Biochemist: The target is a PTS EIIA type-2 domain-containing protein from a Lentisphaerota bacterium, or possibly one domain of it: MDACRVLTERCLVRFDPAGDDLYAVIETLADAAVATGLLPQAGRDEAVQAVLKREQSGSTVMPDGIAFPHGRTGVVSQLAAVLGVFRHGHGTAEPASGSPVWLVALIFVPIDAAGNGHIHFLARLSQRLIKPDVLACLRAATREEEVLAALCA

The starting minibinder is: MIKKEILALDEESIEEIADILEKSGVDAIIREDDEYITIYPNKGNKIFNLEKGKRYSLEIDEDKNLSIEKIEN

This is the structural model for those sequences.
Amino acid sequence: MDACRVLTERCLVRFDPAGDDLYAVIETLADAAVATGLLPQAGRDEAVQAVLKREQSGSTVMPDGIAFPHGRTGVVSQLAAVLGVFRHGHGTAEPASGSPVWLVALIFVPIDAAGNGHIHFLARLSQRLIKPDVLACLRAATREEEVLAALCA
Amino acid sequence: MIKKEILALDEESIEEIADILEKSGVDAIIREDDEYITIYPNKGNKIFNLEKGKRYSLEIDEDKNLSIEKIEN
């Protein structure tokens, strides 16, 4: 399992992404992935719909305000992630349930065997996100590299 | 139907649980802290809190429902 490789090679970070709810934030993060080449433009709508469908079937919002929206799609050949960090905007990405969200980890999962590690990847990410020193780093971070390094270590 | 016994302990046990879930087509989020491994399955509204150092029976039925029971010794 290569969580650090995904974080260093196939992940990007956006601070305070636009969106009135989690679904809108997912679309904003997906558009950022298209703009940087992490997600192909021609497959953007398919990939987003897979994530929204999964979120609708069972919310990925956790009690600590971290959401892990993810979906299986043939649009990607490897796991890819887009992290939305809300530095002052708890509640900006609230789902219909009203839970405040400060971090959105959007994950695109390949359909085939290359996607068989998504539960592992989410678990590794979550292990970092419970550590107080990692959370302090994320709260102070102003650059993508700082966020990714804190999660990778 | 899948049935497995798991010692809830560390990264290896999380990898084992994740592998069973993925191979069974069960989506879930697994989280960990110093005392527990917590499983949030997509299907159903049950959350499973596995105390580290304890053994559990993990079962997935034909409808992809996950159940986890502590094994008392």
């Amino acid at each position: 399992m290569d969580a650090c490789r995904v974080l260093t090679e196939r992940c990007l970070v956006r601070f305070d992404p636009a969106g009135d709810d989690l679904y809108a934030v997912i679309e904003t993060l997906a558009d950022a992935a298209v703009a940087t080449g992490l997600l192909p433009q021609a497959g953007r709508d398919e990939a987003v719909q897979a994530v929204l469908k999964r979120e609708q079937s069972g919310s990925t919002v956790m009690p600590d305000g971290i959401a892990f929206p993810h979906g299986r799609t043939g649009v990607v050949s490897q796991l890819a992630a887009v992290l939305g960090v809300f530095r002052h905007g708890h509640g900006t990405a609230e789902p219909a349930s009203g839970s405040p969200v400060w971090l959105v980890a959007l994950i695109f999962v390949p359909i085939d065997a290359a996607g068989n590690g998504h539960i592992h990847f989410l678990a590794r990410l979550s292990q970092r996100l419970i550590k107080p020193d990692v959370l302090a780093c994320l709260r102070a971070a102003t650059r993508e590299e700082e966020v990714l390094a804190a999660l990778c270590a | 139907m899948i049935k497995k016994e798991i010692l809830a302990l560390d990264e290896e046990s999380i990898e084992e649980i994740a592998d069973i879930l993925e191979k069974s087509g069960v989506d879930a989020i697994i989280r960990e802290d110093d005392e527990y491994i917590t499983i949030y399955p997509n299907k159903g509204n049950k959350i499973f809190n596995l105390e580290k150092g304890k053994r559990y029976s993990l079962e997935i039925d034909e409808d992809k429902n996950l159940s986890i029971e502590k094994i008392e010794n």

Structural biologist: Every structure and every gain or loss in binding here is a computed prediction, unconfirmed by measurement.

Biochemist: The first round is E15D, in the binder's first helix. What does it do?

Structural biologist: E15 rests against target H120. The aspartate outperforms it in silico, so this variant becomes the parent sequence. D15 keeps that contact, adding a hydrogen bond to H120 and a salt bridge to target R124. The shorter side chain probably fits better against this target helix.

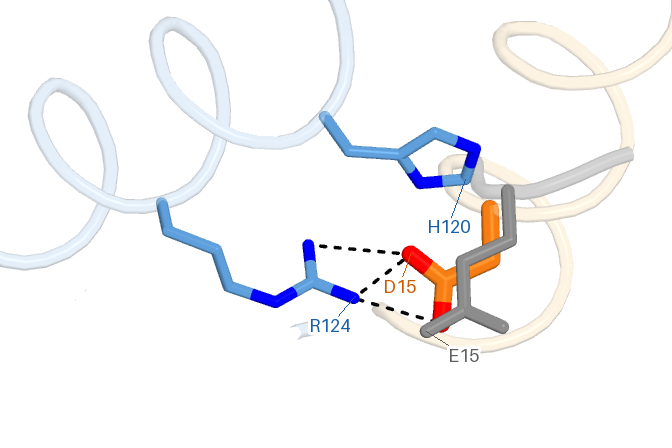
E15D beside target H120 and R124, with the old side chain in gray, the new one in orange and target residues in blue. Throughout, dashed lines are the polar contacts of just the one model drawn; the description keeps to bonds found in a majority of the models.

Biochemist: What about Y36F, in the binder's third strand?

Structural biologist: Y36 has no lasting contact with the target. The predicted effect is neutral, and since only gains are carried forward, the tyrosine stays. F36 makes no steady contact either, so the hydroxyl seems irrelevant to the interface.

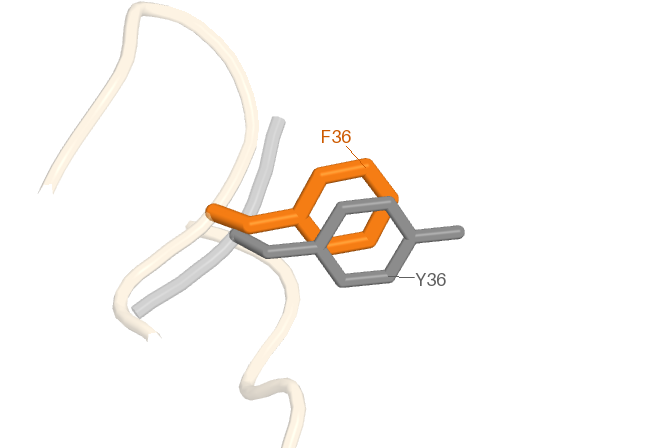
Y36F, with no target residue near enough to draw.

Biochemist: And E32A, in the second strand?

Structural biologist: E32 lies against target Q127 and hydrogen-bonds to it. Alanine performs about as well in silico and is not kept. It loses the bond and only grazes target I130, suggesting that the link to Q127 contributes little.

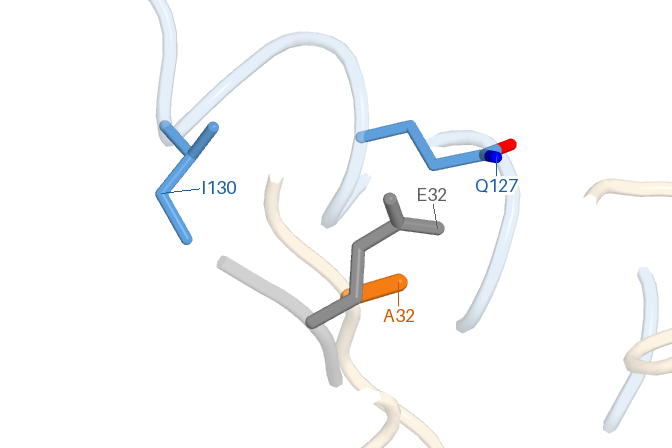
E32A near target Q127 and I130.

Biochemist: How do E11R, D15E and I29T fare together?

Structural biologist: In the first helix, E11 and D15 form salt bridges with target R124, and D15 also bonds to target H120. In the second strand, I29 sits on target T60, F68 and H70. The predicted effect is strongly negative, and no reliable bound arrangement emerges. R11 might repel R124, D15E undoes the earlier gain, and threonine offers less nonpolar surface, but their shares cannot be separated.

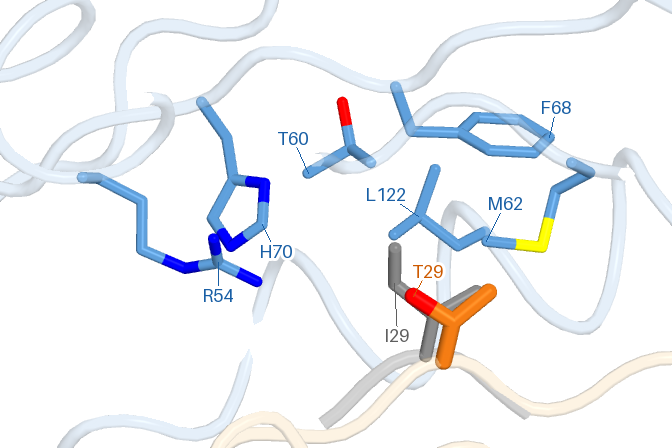
I29T among target R54, T60, M62, F68, H70 and L122.

Biochemist: Next come D27H, I29Q and R31V. What do the original residues touch?

Structural biologist: D27, in a binder loop, pairs with target R54 and hydrogen-bonds to target H70 and H118. I29 covers the patch around target F68. R31, in the second strand, lies along target M62 and F68, with a salt bridge to D64 and a hydrogen bond to S126. The variant underperforms badly in silico, and its placement on the target is uncertain. Removing both charges while making position 29 polar could explain that, though no single substitution can be blamed.

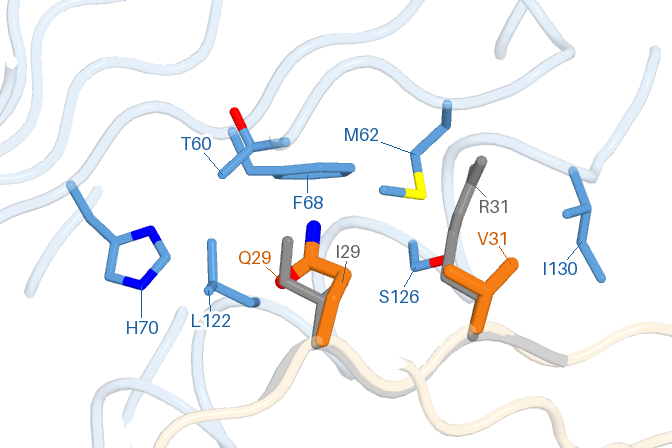
I29Q and R31V, superimposed on the parent's pose, with target T60, M62, F68, H70, L122, S126 and I130.

Biochemist: What happens with D19S, R31F and Y40I?

Structural biologist: Binder D19, in the first helix, only brushes target H120. R31 has its links to target D64 and S126, and Y40, in the third strand, leans on target M62. The predicted effect is large and negative, with no dependable model of the complex. Phenylalanine cannot replace arginine's salt bridge, which is one possible cause, but the other substitutions may matter too.

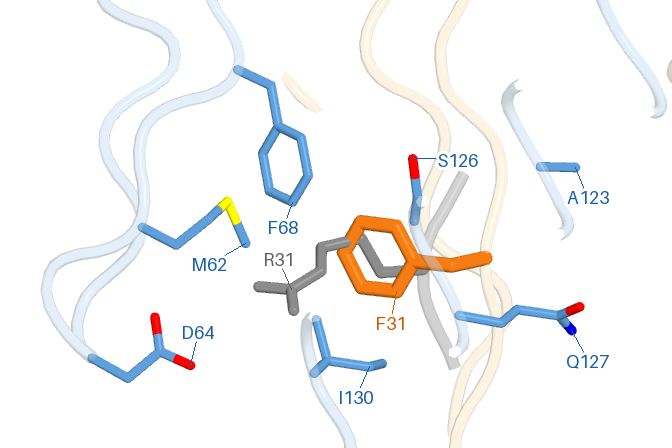
R31F with target M62, D64, F68, A123, S126, Q127 and I130.

Biochemist: And I30T, in the second strand?

Structural biologist: I30 nestles against target I119. Threonine underperforms in silico. It leaves I119 and just skims target L122, A123 and S126. Elsewhere, binder I14 settles on A123, while binder I29 loses target H70. A smaller, polar side chain probably matches this hydrophobic spot less well.

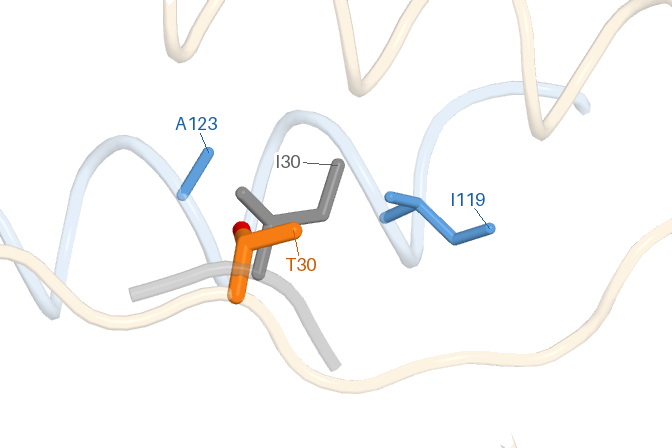
I30T near target I119 and A123.

Biochemist: D27E keeps the charge and adds a methylene. What follows?

Structural biologist: D27 links target R54, H70 and H118, and the predicted effect of lengthening it is negative. E27 keeps the bond to H118 but gives up R54 and H70, pairing with target R72 instead. Binder N42 also loses its hydrogen bond to target S57. The position of the carboxylate appears to matter as well as its charge.

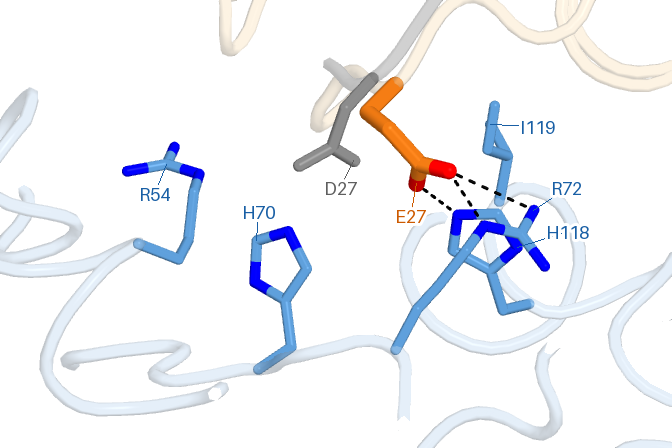
D27E with target R54, H70, R72, H118 and I119.

Biochemist: What does I29Y do?

Structural biologist: I29 is the residue seated on target T60, F68 and H70. Tyrosine underperforms by a wide margin in silico. It keeps F68 but shifts toward target M62 and S126. Binder R31 stops resting against those residues, and binder D27 no longer lies against H70. The ring is probably too bulky and disturbs its neighbors.

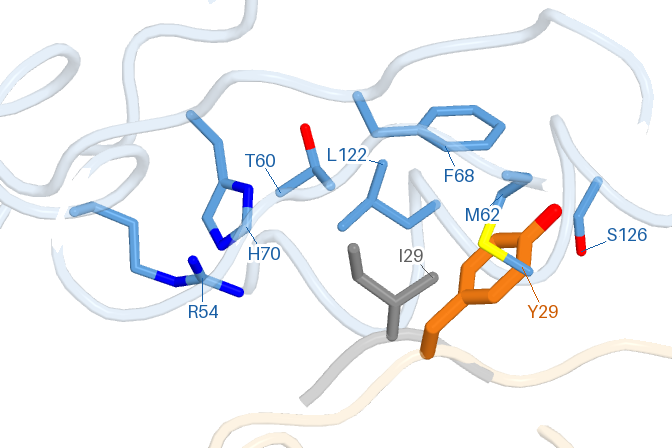
I29Y among target R54, T60, M62, F68, H70, L122 and S126.

Biochemist: How about E22L, in the first helix?

Structural biologist: E22 hydrogen-bonds to the target backbone from G117 through H120, where a loop enters a helix, and lies against G117 and I119. Leucine is about level with it in silico, so the glutamate stays. L22 lacks those bonds but lies against target N116 and I119. Nonpolar contact may compensate for them.

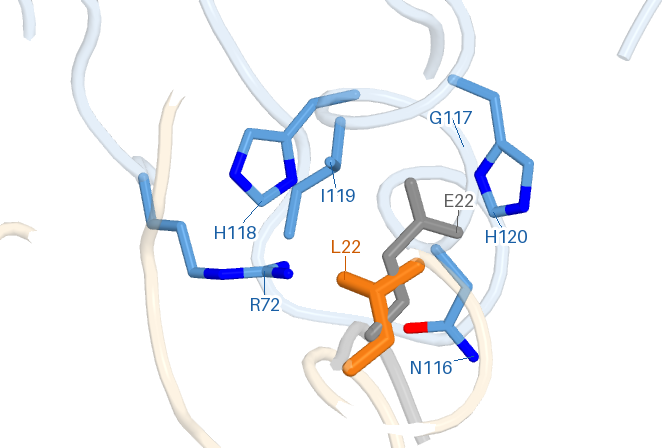
E22L with target R72, N116, G117, H118, I119 and H120.

Biochemist: And D27T?

Structural biologist: This replaces the aspartate that ties together target R54, H70 and H118. The predicted effect is sharply negative. T27 makes only glancing contact with target H70, H118 and I119, the salt bridge is gone, and binder N42 again loses its bond to target S57. Threonine presumably lacks both the charge and the reach for this site.

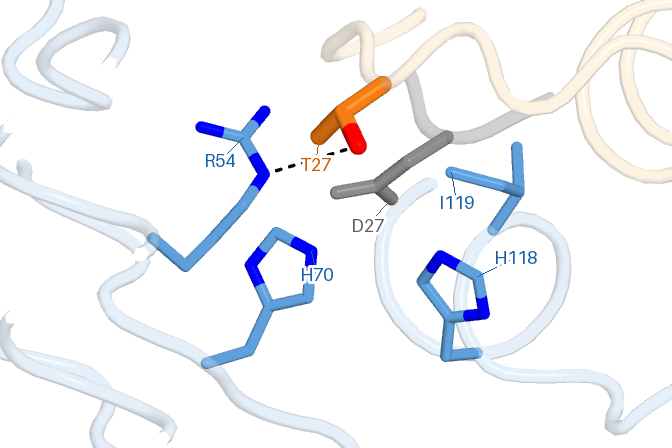
D27T with target R54, H70, H118 and I119.

Biochemist: What comes of L21E, in the first helix?

Structural biologist: L21 presses against target I119. In silico, glutamate underperforms it severely. E21 hardly reaches I119, and neighboring binder E22 loses its backbone bonds to target G117 and I119. A charge is probably costly beside this hydrophobic side chain, and the disturbance seems to spread.

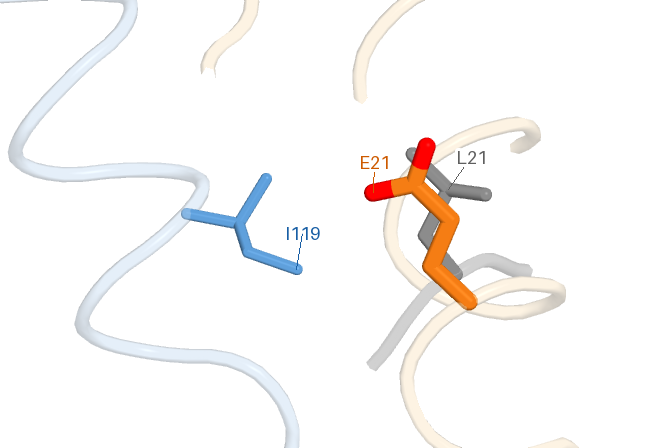
L21E beside target I119.

Biochemist: Then N42E, in the loop after the third strand?

Structural biologist: N42 hydrogen-bonds to target R54 and S57. The predicted effect is positive, and E42 joins the parent sequence. It lies against both residues, keeps a bond to S57 and forms a salt bridge with R54. Giving that arginine an acidic partner in place of a neutral amide likely explains the gain.

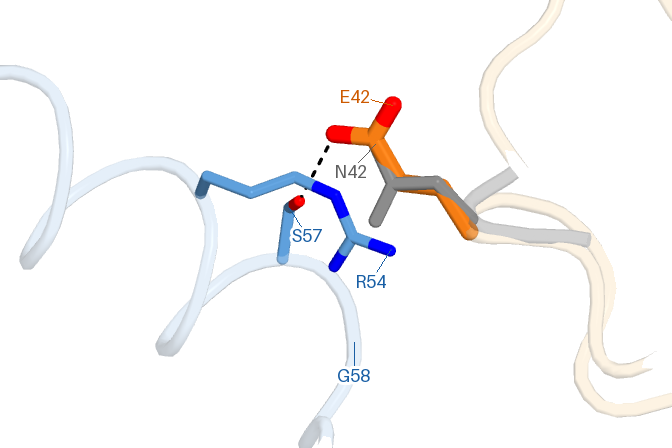
N42E with target R54, S57 and G58.

Biochemist: What about A8K, I20L and P41A together?

Structural biologist: They lie in a binder loop, the first helix and the third strand, respectively, and none of the old residues steadily touches the target. The variant outperforms the parent sequence in silico, so all are carried forward. The new residues make no steady contact either, although binder E32 gains contact with target Q127. The contacts do not really explain the gain, and no substitution can be credited individually.

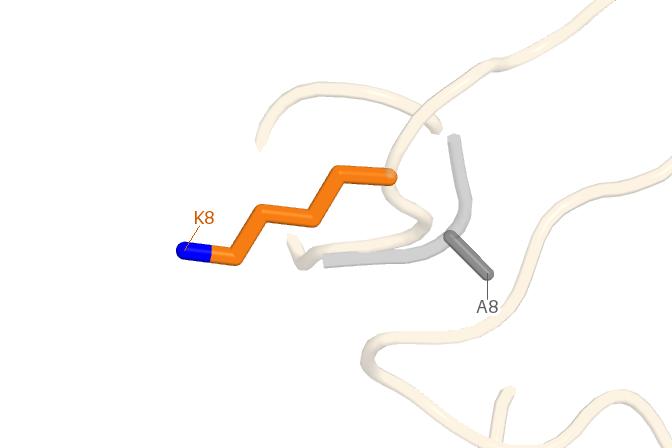
A8K on superimposed binders, with no target residue near enough to draw.

Biochemist: How does E22Y fare?

Structural biologist: E22 still binds the target backbone from G117 through H120. With tyrosine, the predicted effect is negative. Y22 touches target G117 and bonds to the backbone of A113, but loses the original bonds and the contact with I119. Leucine kept I119, so tyrosine may suffer from giving up both.

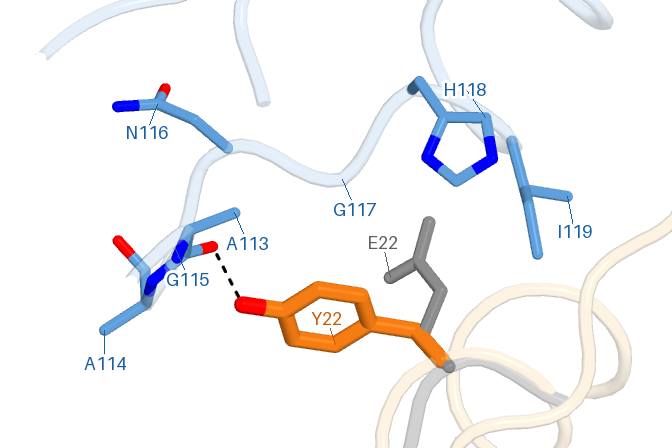
E22Y along target A113 through I119.

Biochemist: And I14V, in the first helix?

Structural biologist: I14 lightly brushes target A123, R124 and Q127. The predicted effect is negligible, and isoleucine stays. V14 only grazes A123, and binder E32 no longer rests on Q127. These marginal contacts seem dispensable.

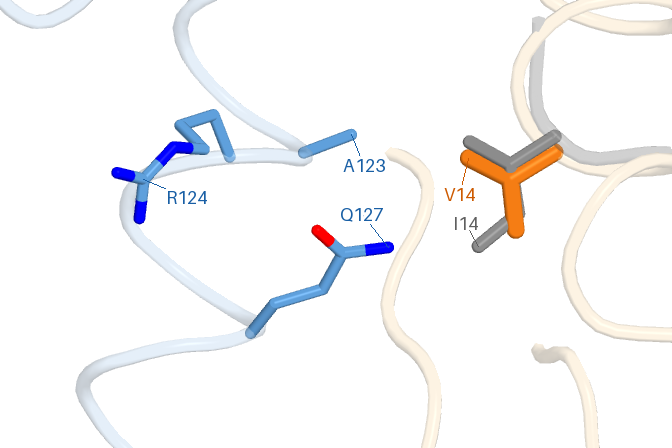
I14V near target A123, R124 and Q127.

Biochemist: I30M keeps the position hydrophobic. What is the result?

Structural biologist: I30 sits against target I119, and methionine underperforms it in silico. M30 still touches I119, so the contacts do not explain the loss. Together with the threonine result, it suggests a preference for isoleucine's particular shape, which is nonpolar, branched and well suited to a strand.

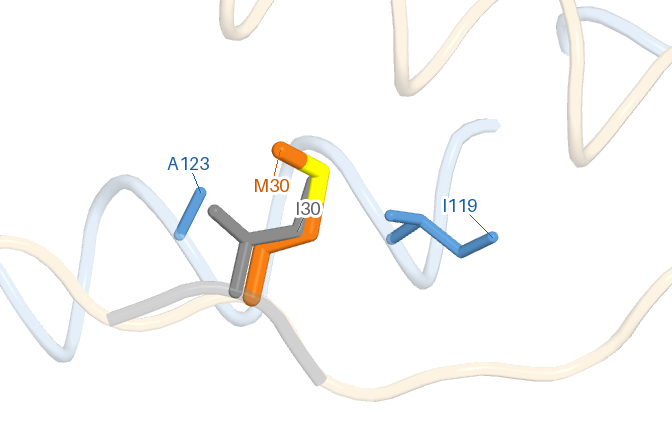
I30M near target I119 and A123.

Biochemist: What about I14M?

Structural biologist: Here the parent has only I14's light contacts with target A123, R124 and Q127. The predicted effect is negative. M14 sits more fully on A123, while binder E32 loses its contact with Q127. Valine lost that too without harm, so the cause is unclear. A longer, flexible side chain may simply fit less well.

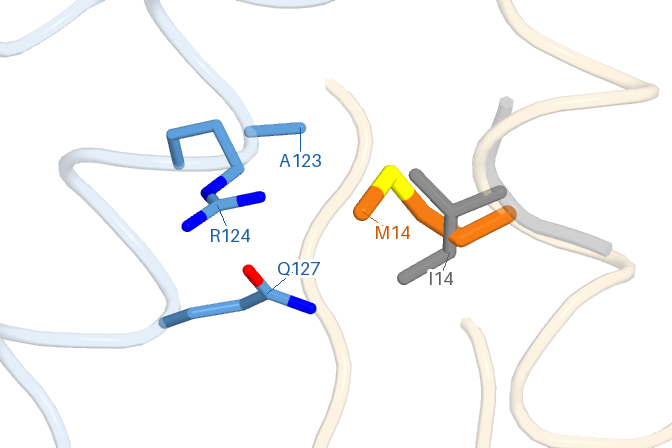
I14M near target A123, R124 and Q127.

Biochemist: And D15N?

Structural biologist: D15 hydrogen-bonds to target H120 and forms a salt bridge with target R124. Asparagine roughly ties with it in silico and is not adopted. N15 still rests on H120 but makes neither bond. The earlier advantage over glutamate may therefore owe more to length than to charge.

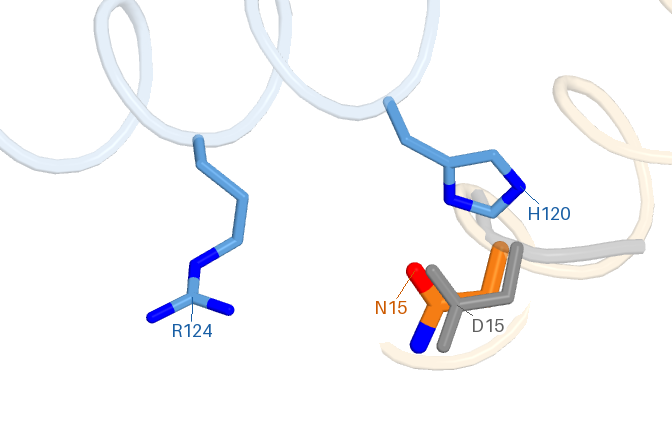
D15N beside target H120 and R124.

Biochemist: Which design is best overall?

Structural biologist: The one carrying A8K, E15D, I20L, P41A and N42E. It far outperforms the starting design in silico, and its interface is predicted with confidence.

Its sequence is: MIKKEILKLDEESIDEIADLLEKSGVDAIIREDDEYITIYAEKGNKIFNLEKGKRYSLEIDEDKNLSIEKIEN

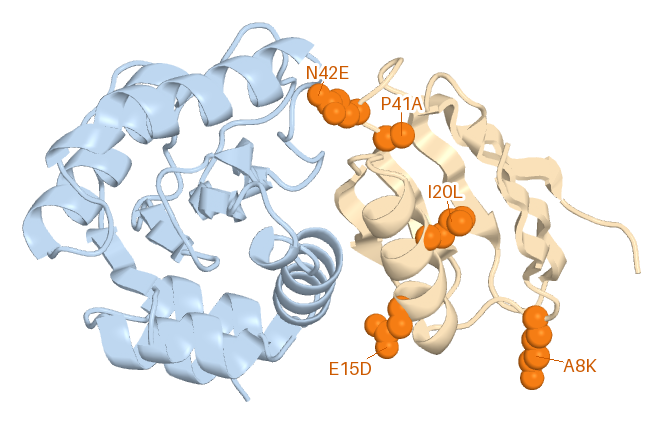
The whole final complex, with the target in pale blue, the binder in pale orange and side chains that differ from the start as orange spheres.

Biochemist: So what does this target want from a binder?

Structural biologist: The predictions favor hydrophobic side chains of well-matched size, with acids placed precisely beside them. Binder L21 and I30, along with A18, cover target I119, while binder I29 fits against target T60, M62, F68 and H70. Aspartate is favored at binder position 27, where it reaches target R54, H70 and H118, and glutamate at 42 gives R54 another partner.

Position 15 favors a short side chain, aspartate or asparagine, against target H120. Position 22 accepts glutamate for the target backbone or leucine for I119. Binder R31, paired with target D64, and Y40, on target M62, seem worth keeping, though neither is changed on its own. Positions 32 and 36 tolerate the substitutions tried, and 14 accepts valine.

The predictions argue against a charge at 21, tyrosine at 22 or 29, glutamate or threonine at 27, threonine at 30, and methionine at 14 or 30. Around target R54 and I119, they favor getting the shape to match as closely as the chemistry.